The target was the metal-binding protein SmbP from Methylocystaceae: MKIRKFGLAASLGLAALIGPTLARADDRLDQAIYHVNEAITQGGKLHDAGLLSYHADLALEKAEGLQKFKPNPHMAEAIVHIKAAIEEGQANHTEAATKQAKEALSHLEEASKETAQ

The starting design was an 86-residue minibinder: DVEVRLEGPKSPEYERRVRALKRVLTNLLRKNGFRLVSLKLERKPGSYVLAFVVRDDEEVYVFSVEYRNDEELDAFIQRLIREARQ

Computed backbone of the complex, before any changes:
Amino acid sequence: MKIRKFGLAASLGLAALIGPTLARADDRLDQAIYHVNEAITQGGKLHDAGLLSYHADLALEKAEGLQKFKPNPHMAEAIVHIKAAIEEGQANHTEAATKQAKEALSHLEEASKETAQ
Amino acid sequence: DVEVRLEGPKSPEYERRVRALKRVLTNLLRKNGFRLVSLKLERKPGSYVLAFVVRDDEEVYVFSVEYRNDEELDAFIQRLIREARQ
């Protein structure tokens, strides 16, 4: 398949088509959870260490930003595991990276329960 | 053998991002018969420009996308994944 299908049209129009996101700063926990789930699915389930580490990196940015704003012990634990997932994914250790991402998710969900109450 | 260029202030987070993007694009393009030749990430005021050069056996293609935040970057990556899997 030639790259023309998504190439020139994507490069010319993509910056305009992406548009503003609907994400809010106070939704950073939800965004971190989203990306950790994508790291597990797009990366772990498909054995794609690159996509795993890519999503984990996006999750880390959200989690660290929120941790600076409102420190949470569950978030601190999640960050440790997100960083480990990035390292393992960069080393092509997809199973280990997925395990770390699942540990991070568990901690993020605990943080979410505290916020919801 | 992908040439990578970083333009703008360096940081561990920035380098980690570029490494992840290189891997994602290399794998996605290879599955579609293309090879990533170079990748450049340029920091601009309020945005980033991701530029990359790809080739197949016959031609060289140049792409660029400007994004302002991670959500815009991810929308671009997810669109590429969908189109590559068709």

The site centered on a helical stretch of the target carrying L51, Y54 and L58, bordered by the charged D57, E61 and K62. Both binder helices lay against it, and further contacts reached the target's hydrophobic N-terminal segment. All structures and outcomes here were computed, not measured, and real binding may differ. Residues below belong to the binder unless assigned to the target.

The first mutant changed A to V at position 84, in helix 2, where alanine grazed the target's M1 and F6. When this was modeled, the complex was destabilized, and alanine stayed. Valine gave no reliable pose, so crowding by its branched side chain is only a guess.

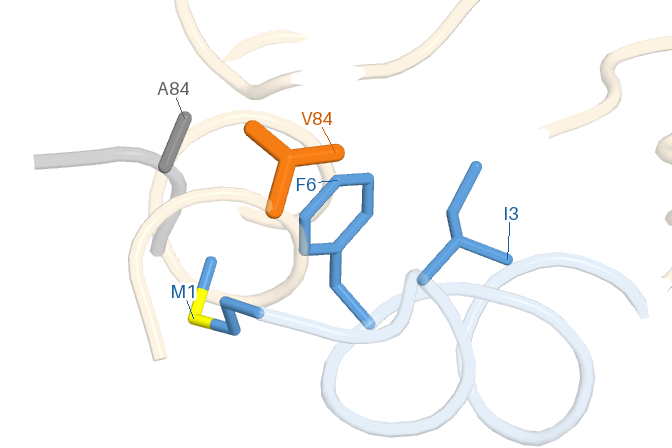
A to V at position 84, laid onto the earlier pose, with the old side chain gray, the new one orange and target M1, I3 and F6 blue. Only one of the repeated predictions is pictured each time, with dashes for its possible hydrogen bonds; the discussion ignores those that don't recur across predictions.

Next came E to R at position 71, early in helix 2. The glutamate lay against target T21 and formed a salt bridge with target K62. The prediction flagged this mutant as probably far looser, and it was dropped. No dependable pose emerged, but a long, positive side chain may have been repelled by the lysine.

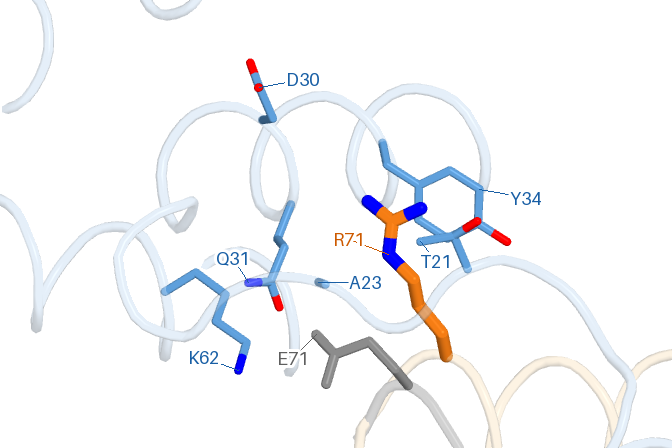
E to R at position 71, near target T21, Q31 and K62.

V to T at position 62 altered a strand 4 residue with no lasting target contact. Introducing it gave tighter predicted binding, and this became the working design, the base for further mutations. Threonine made no lasting contact either, so the interface did not explain the gain.

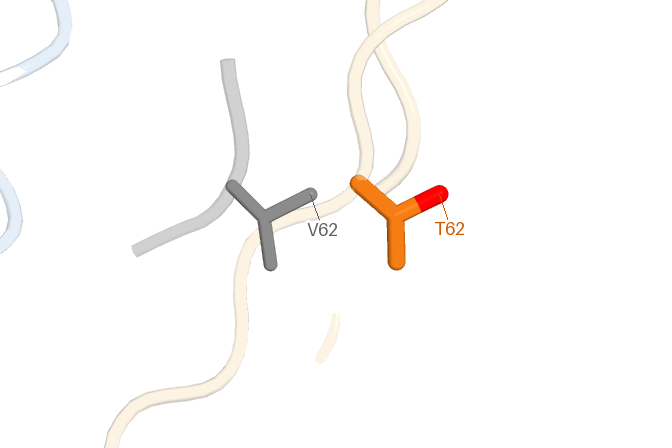
V to T at position 62, with no target residue close enough to draw.

E to D at position 71 shortened the side chain that paired with target K62. Predicted affinity stood above that of the working design, and the mutation was kept. Aspartate only brushed target Q31 and K62 in this model, suggesting that a shorter side chain mattered more than a stronger salt bridge.

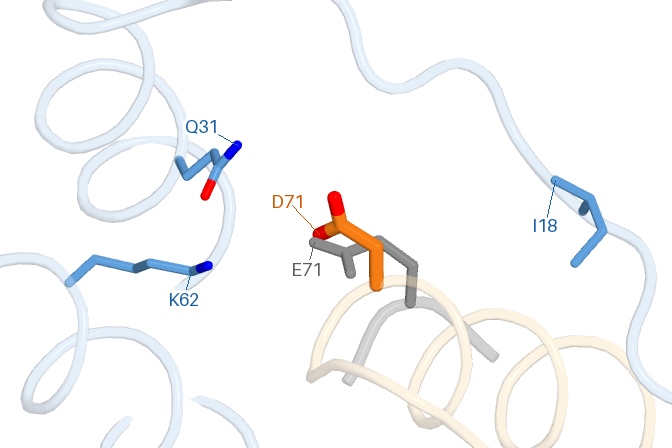
E to D at position 71, near target I18, Q31 and K62.

D to H at position 74 replaced a helix 2 aspartate that rested against target H35, Y54 and L58 and hydrogen-bonded to the tyrosine. The mutant was expected to bind far less avidly and was set aside. It could not be placed with confidence; perhaps the ring was too bulky to preserve that hydrogen bond.

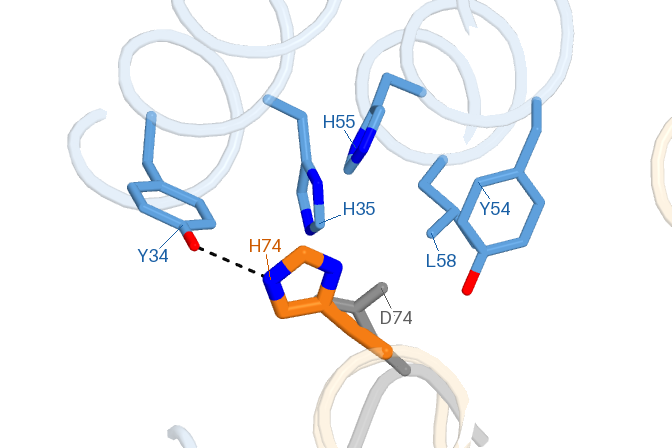
D to H at position 74, near target H35, Y54 and L58.

D to S at position 70 changed a helix 2 residue that leaned on target L58. In the model, the complex was greatly stabilized, and serine was carried forward. It hydrogen-bonded to target E61, while D74 lost contact with target H35. Replacing a negative charge beside a glutamate with a hydroxyl probably turned repulsion into attraction.

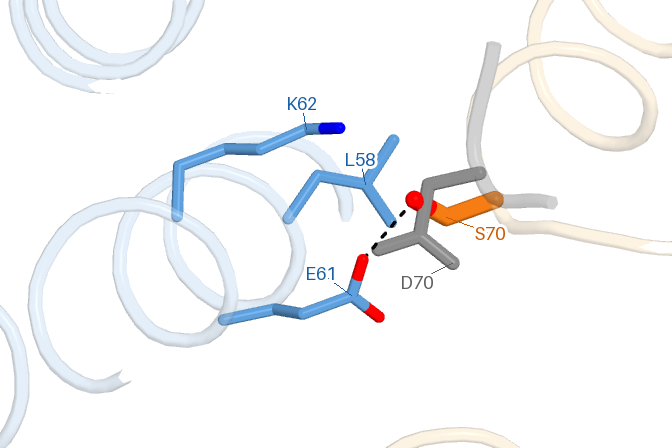
D to S at position 70, near target L58, E61 and K62.

Two helix 1 mutations came together: A to V at position 20 and R to Q at position 23. Alanine touched target Y54, while arginine lay on target G50 and hydrogen-bonded to target N92 and the backbone of G89 and Q90. The pair registered as probably tighter in the model, and both were kept. Valine covered target S53, Y54 and D57, and glutamine retained arginine's partners. V24 also gained contact with target G50, and R85 a hydrogen bond to target Q42. Fuller packing may have helped, though neither mutation was tested alone.

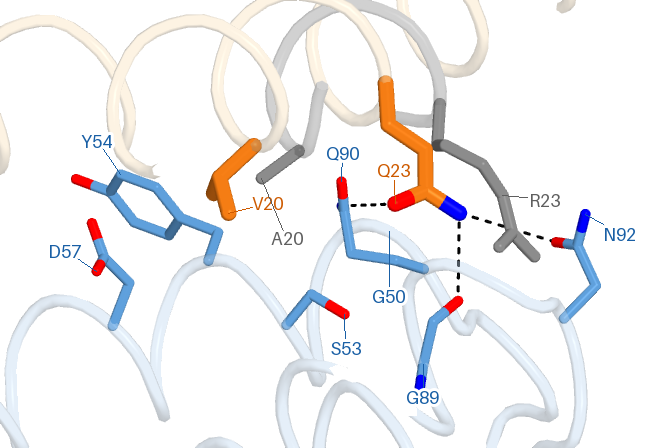
A to V at position 20 and R to Q at position 23, near target G50, Y54, D57, Q90 and N92.

The next mutant combined S to F at position 64, in strand 4, with D to I at position 74. Serine had no regular target partner, whereas aspartate hydrogen-bonded to target Y54 and touched target L58. Introducing both gave far looser predicted binding, and neither was kept. There was no trustworthy pose. Loss of the hydrogen bond would fit the earlier histidine result, but phenylalanine could also have contributed.

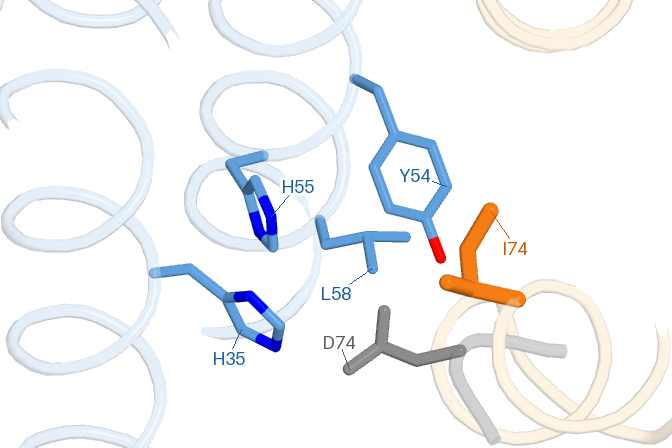
D to I at position 74, laid onto the earlier pose, near target H35, Y54 and L58.

N to S at position 69 changed a loop residue that skimmed target L22. Computed affinity stood about level with that of the working design, which was retained. Serine made no persistent contact, suggesting that the original touch was worth little.

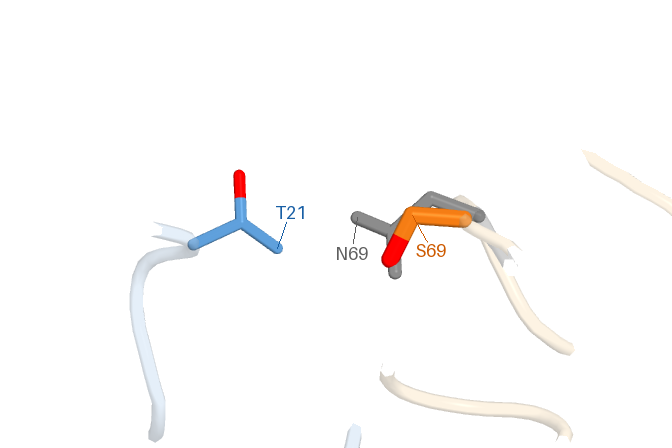
N to S at position 69, near target T21, with the old binder laid onto the new pose.

In helix 2, L to F at position 73 was paired with E to W at position 83. Leucine had just reached target Y54, and glutamate target G7, L8 and S11. This mutant was predicted to bind far less avidly and was discarded. Phenylalanine pressed against target Y54 and L58, while tryptophan met target K5 and F6 and hydrogen-bonded to the latter's backbone. The binder shifted: V20 reached target Q90, but Q23 lost its hydrogen bond there, and L21 and I81 left target Y54 and L51, respectively. One or both rings may have pried the central interface apart.

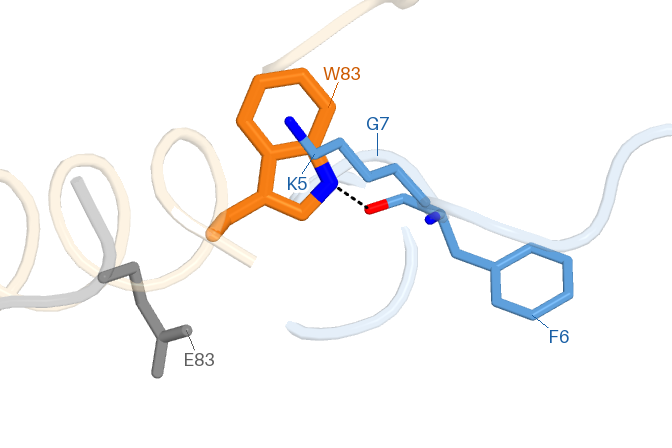
E to W at position 83, near target K5, F6 and G7, with the old binder laid onto the new pose.

D to T at position 71 replaced an aspartate that by now formed a salt bridge with target K62 and a hydrogen bond to the backbone of target A23. The modeled complex was essentially unaffected, and aspartate stayed. Threonine only grazed the lysine, so a short side chain seemed sufficient here even without a charge.

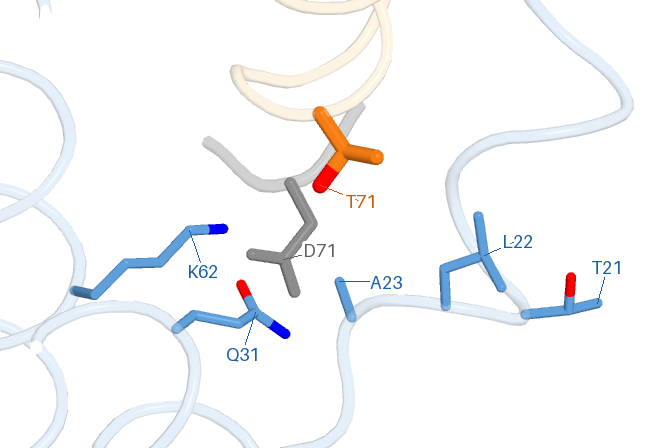
D to T at position 71, near target A23, Q31 and K62.

E to S at position 83 trimmed the glutamate that lightly touched target G7, L8 and S11. The prediction marked it as probably indistinguishable from the working design, and it was not adopted. The pose moved, with serine brushing target K2, F34 meeting target I3 and R85 losing its bond to target Q42. These peripheral changes may have balanced out.

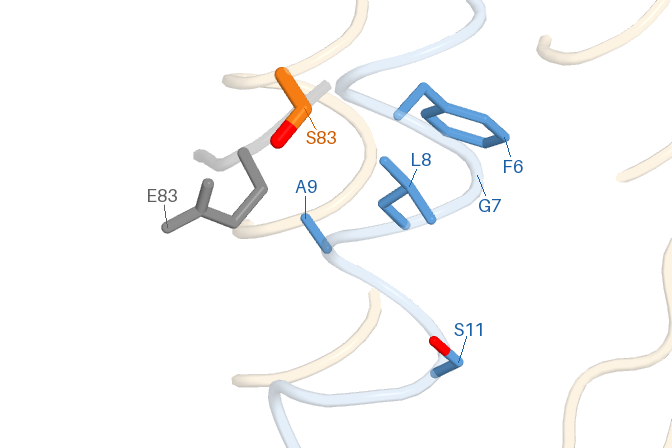
E to S at position 83, near target G7, L8 and S11.

R to K at position 68 exchanged positive residues in a loop, where arginine had slight contact with target L22. Predicted binding held steady, and arginine remained. Lysine found no stable partner, consistent with a minor role for this loop.

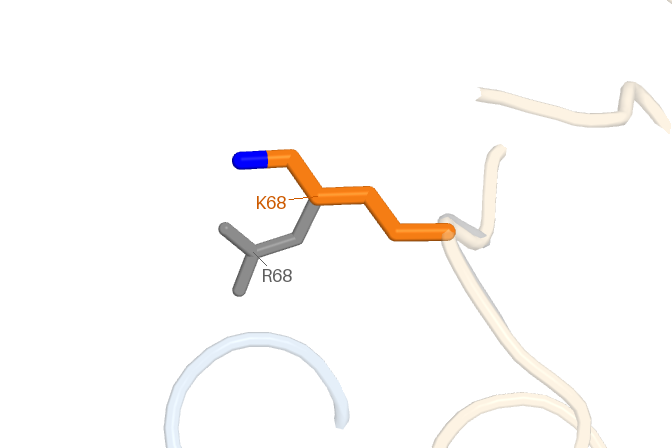
R to K at position 68, with the old binder laid onto the new pose and no target residue close enough to draw.

E to A at position 72 came with E to R at position 83. The first of these helix 2 glutamates skimmed target L22, and the second target G7, L8 and S11. Expected affinity stood roughly level with that of the working design, so neither was taken up. Neither new residue held a contact, and the two negative charges appeared dispensable.

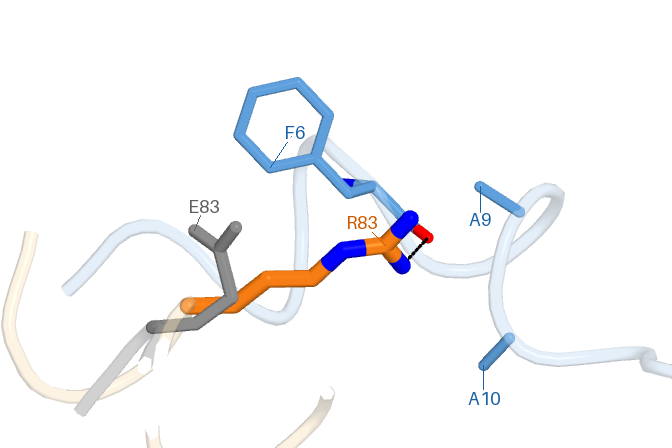
E to R at position 83, near target F6, A9 and A10, with the old binder laid onto the new pose.

R to Q at position 19 neutralized a helix 1 residue that just reached target Q90. The mutant was expected to bind much as the working design did and was not kept. Glutamine made the same faint contact, while Q23 lost its hydrogen bond to target Q90, hinting that this bond counted for little.

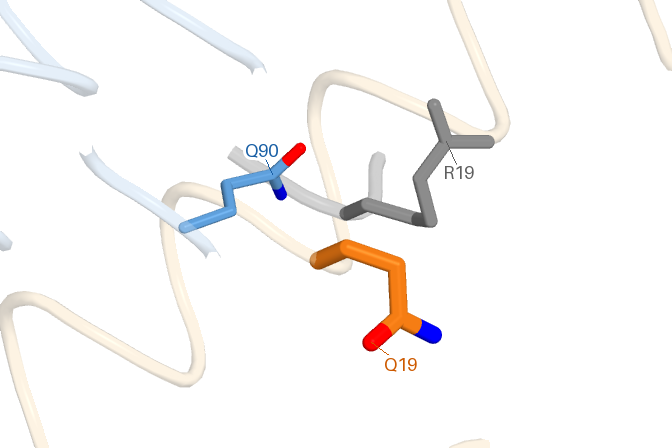
R to Q at position 19, near target Q90.

Also in helix 1, R to W at position 16 accompanied L to I at position 21. Arginine formed a salt bridge with target D57 and lay against target I86, and leucine rested on target Y54. When the pair was modeled, the complex was strongly destabilized, and both were rejected. Tryptophan spread over target L60, K83, I86 and E87, but isoleucine made no lasting contact. V24, K31 and I81 also lost their respective contacts with target G50, D48 and L51. The new packing probably could not repay the lost salt bridges and central contacts, though the two mutations' effects could not be separated.

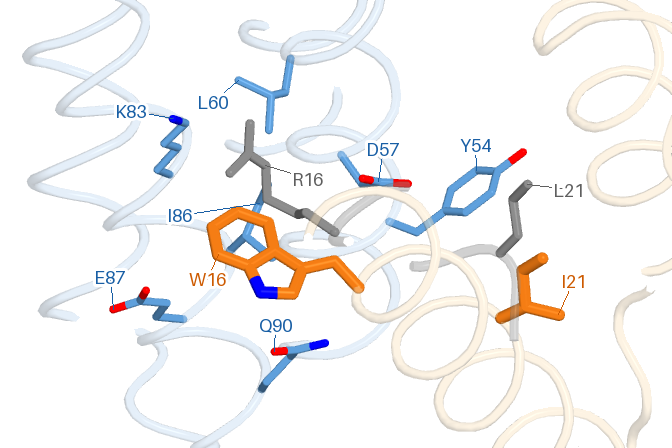
R to W at position 16 and L to I at position 21, near target Y54, D57, L60 and I86.

I to Y at position 81 replaced a helix 2 residue nestled against target L51. The model flagged it as probably far looser, so isoleucine stayed. No convincing pose was found; a long ring with a polar tip may have fitted poorly into this aliphatic contact.

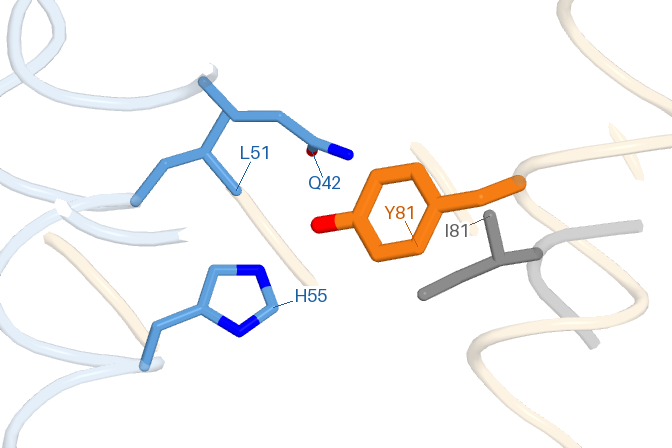
I to Y at position 81, near target Q42, L51 and H55.

F to H at position 76 changed a helix 2 residue that had no consistent target contact in the working design. Introducing it left predicted binding about the same, and phenylalanine was retained. Histidine grazed target A15, while N32 met target K2 and A84 target I3. These N-terminal contacts apparently added little.

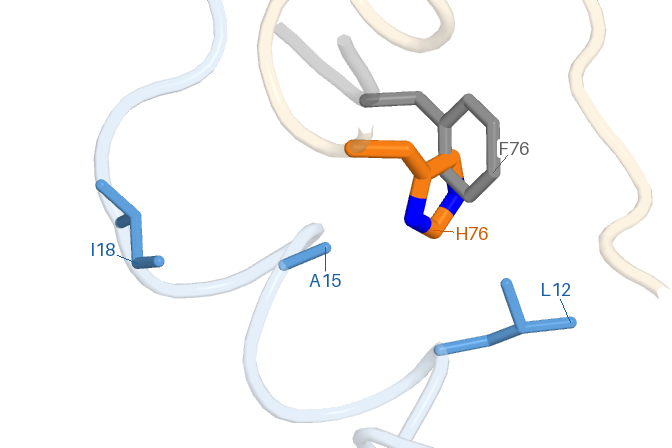
F to H at position 76, near target L12, A15 and I18.

Q to M at position 23 was combined with E to I at position 72. Glutamine sat on target G50 and hydrogen-bonded to target G89, Q90 and N92, while glutamate brushed target L22. Predicted affinity stood about level with that of the working design, which went unchanged. In a shifted pose, methionine lay against target A49, G50 and Q90, and isoleucine skimmed target A16 and I18. F34 gained contact with target I3, and R85 lost its bond to target Q42. Nonpolar packing may have compensated for the missing hydrogen bonds.

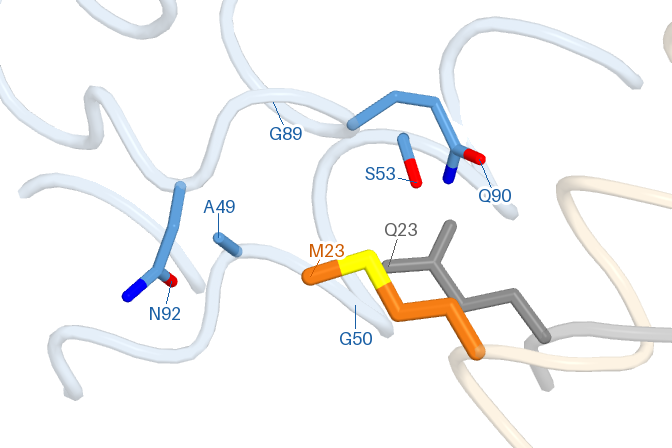
Q to M at position 23, near target A49, G50, Q90 and N92.

The best design overall carried V20, Q23, T62, S70 and D71, and was predicted to bind far better than the start: DVEVRLEGPKSPEYERRVRVLKQVLTNLLRKNGFRLVSLKLERKPGSYVLAFVVRDDEEVYTFSVEYRNSDELDAFIQRLIREARQ

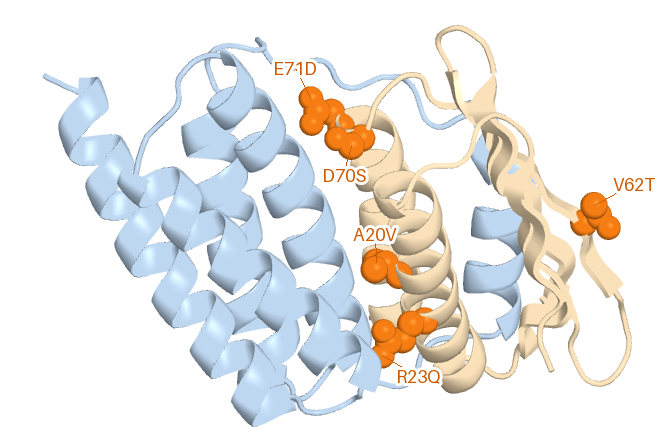
The final complex, with the target pale blue, the binder pale orange and side chains that differ from the start as orange spheres.

The predictions favored a binder that surrounded target L51 and Y54 with moderately sized aliphatic side chains: V20, L21 and V24 from helix 1, and I77 and I81 from helix 2. They also favored aspartate at position 74, hydrogen-bonded to that tyrosine. The target's acidic D57 and E61 were met by R16 and R17, and a small, neutral serine at position 70 bonded to target E61 and K62. Position 71 did best with a short aspartate or threonine, position 23 accommodated glutamine or methionine, and threonine was preferred at position 62 for reasons the contacts did not reveal. Positions 19, 68, 69, 72 and 76 tolerated the changes tried, and position 83 accepted serine or arginine.

The models argued against a negative charge at position 70, arginine at 71, replacing D74, tyrosine at 81 and valine at 84. They also disfavored mutants in which large aromatic residues gained new contacts while the packing around target L51 and Y54 was lost.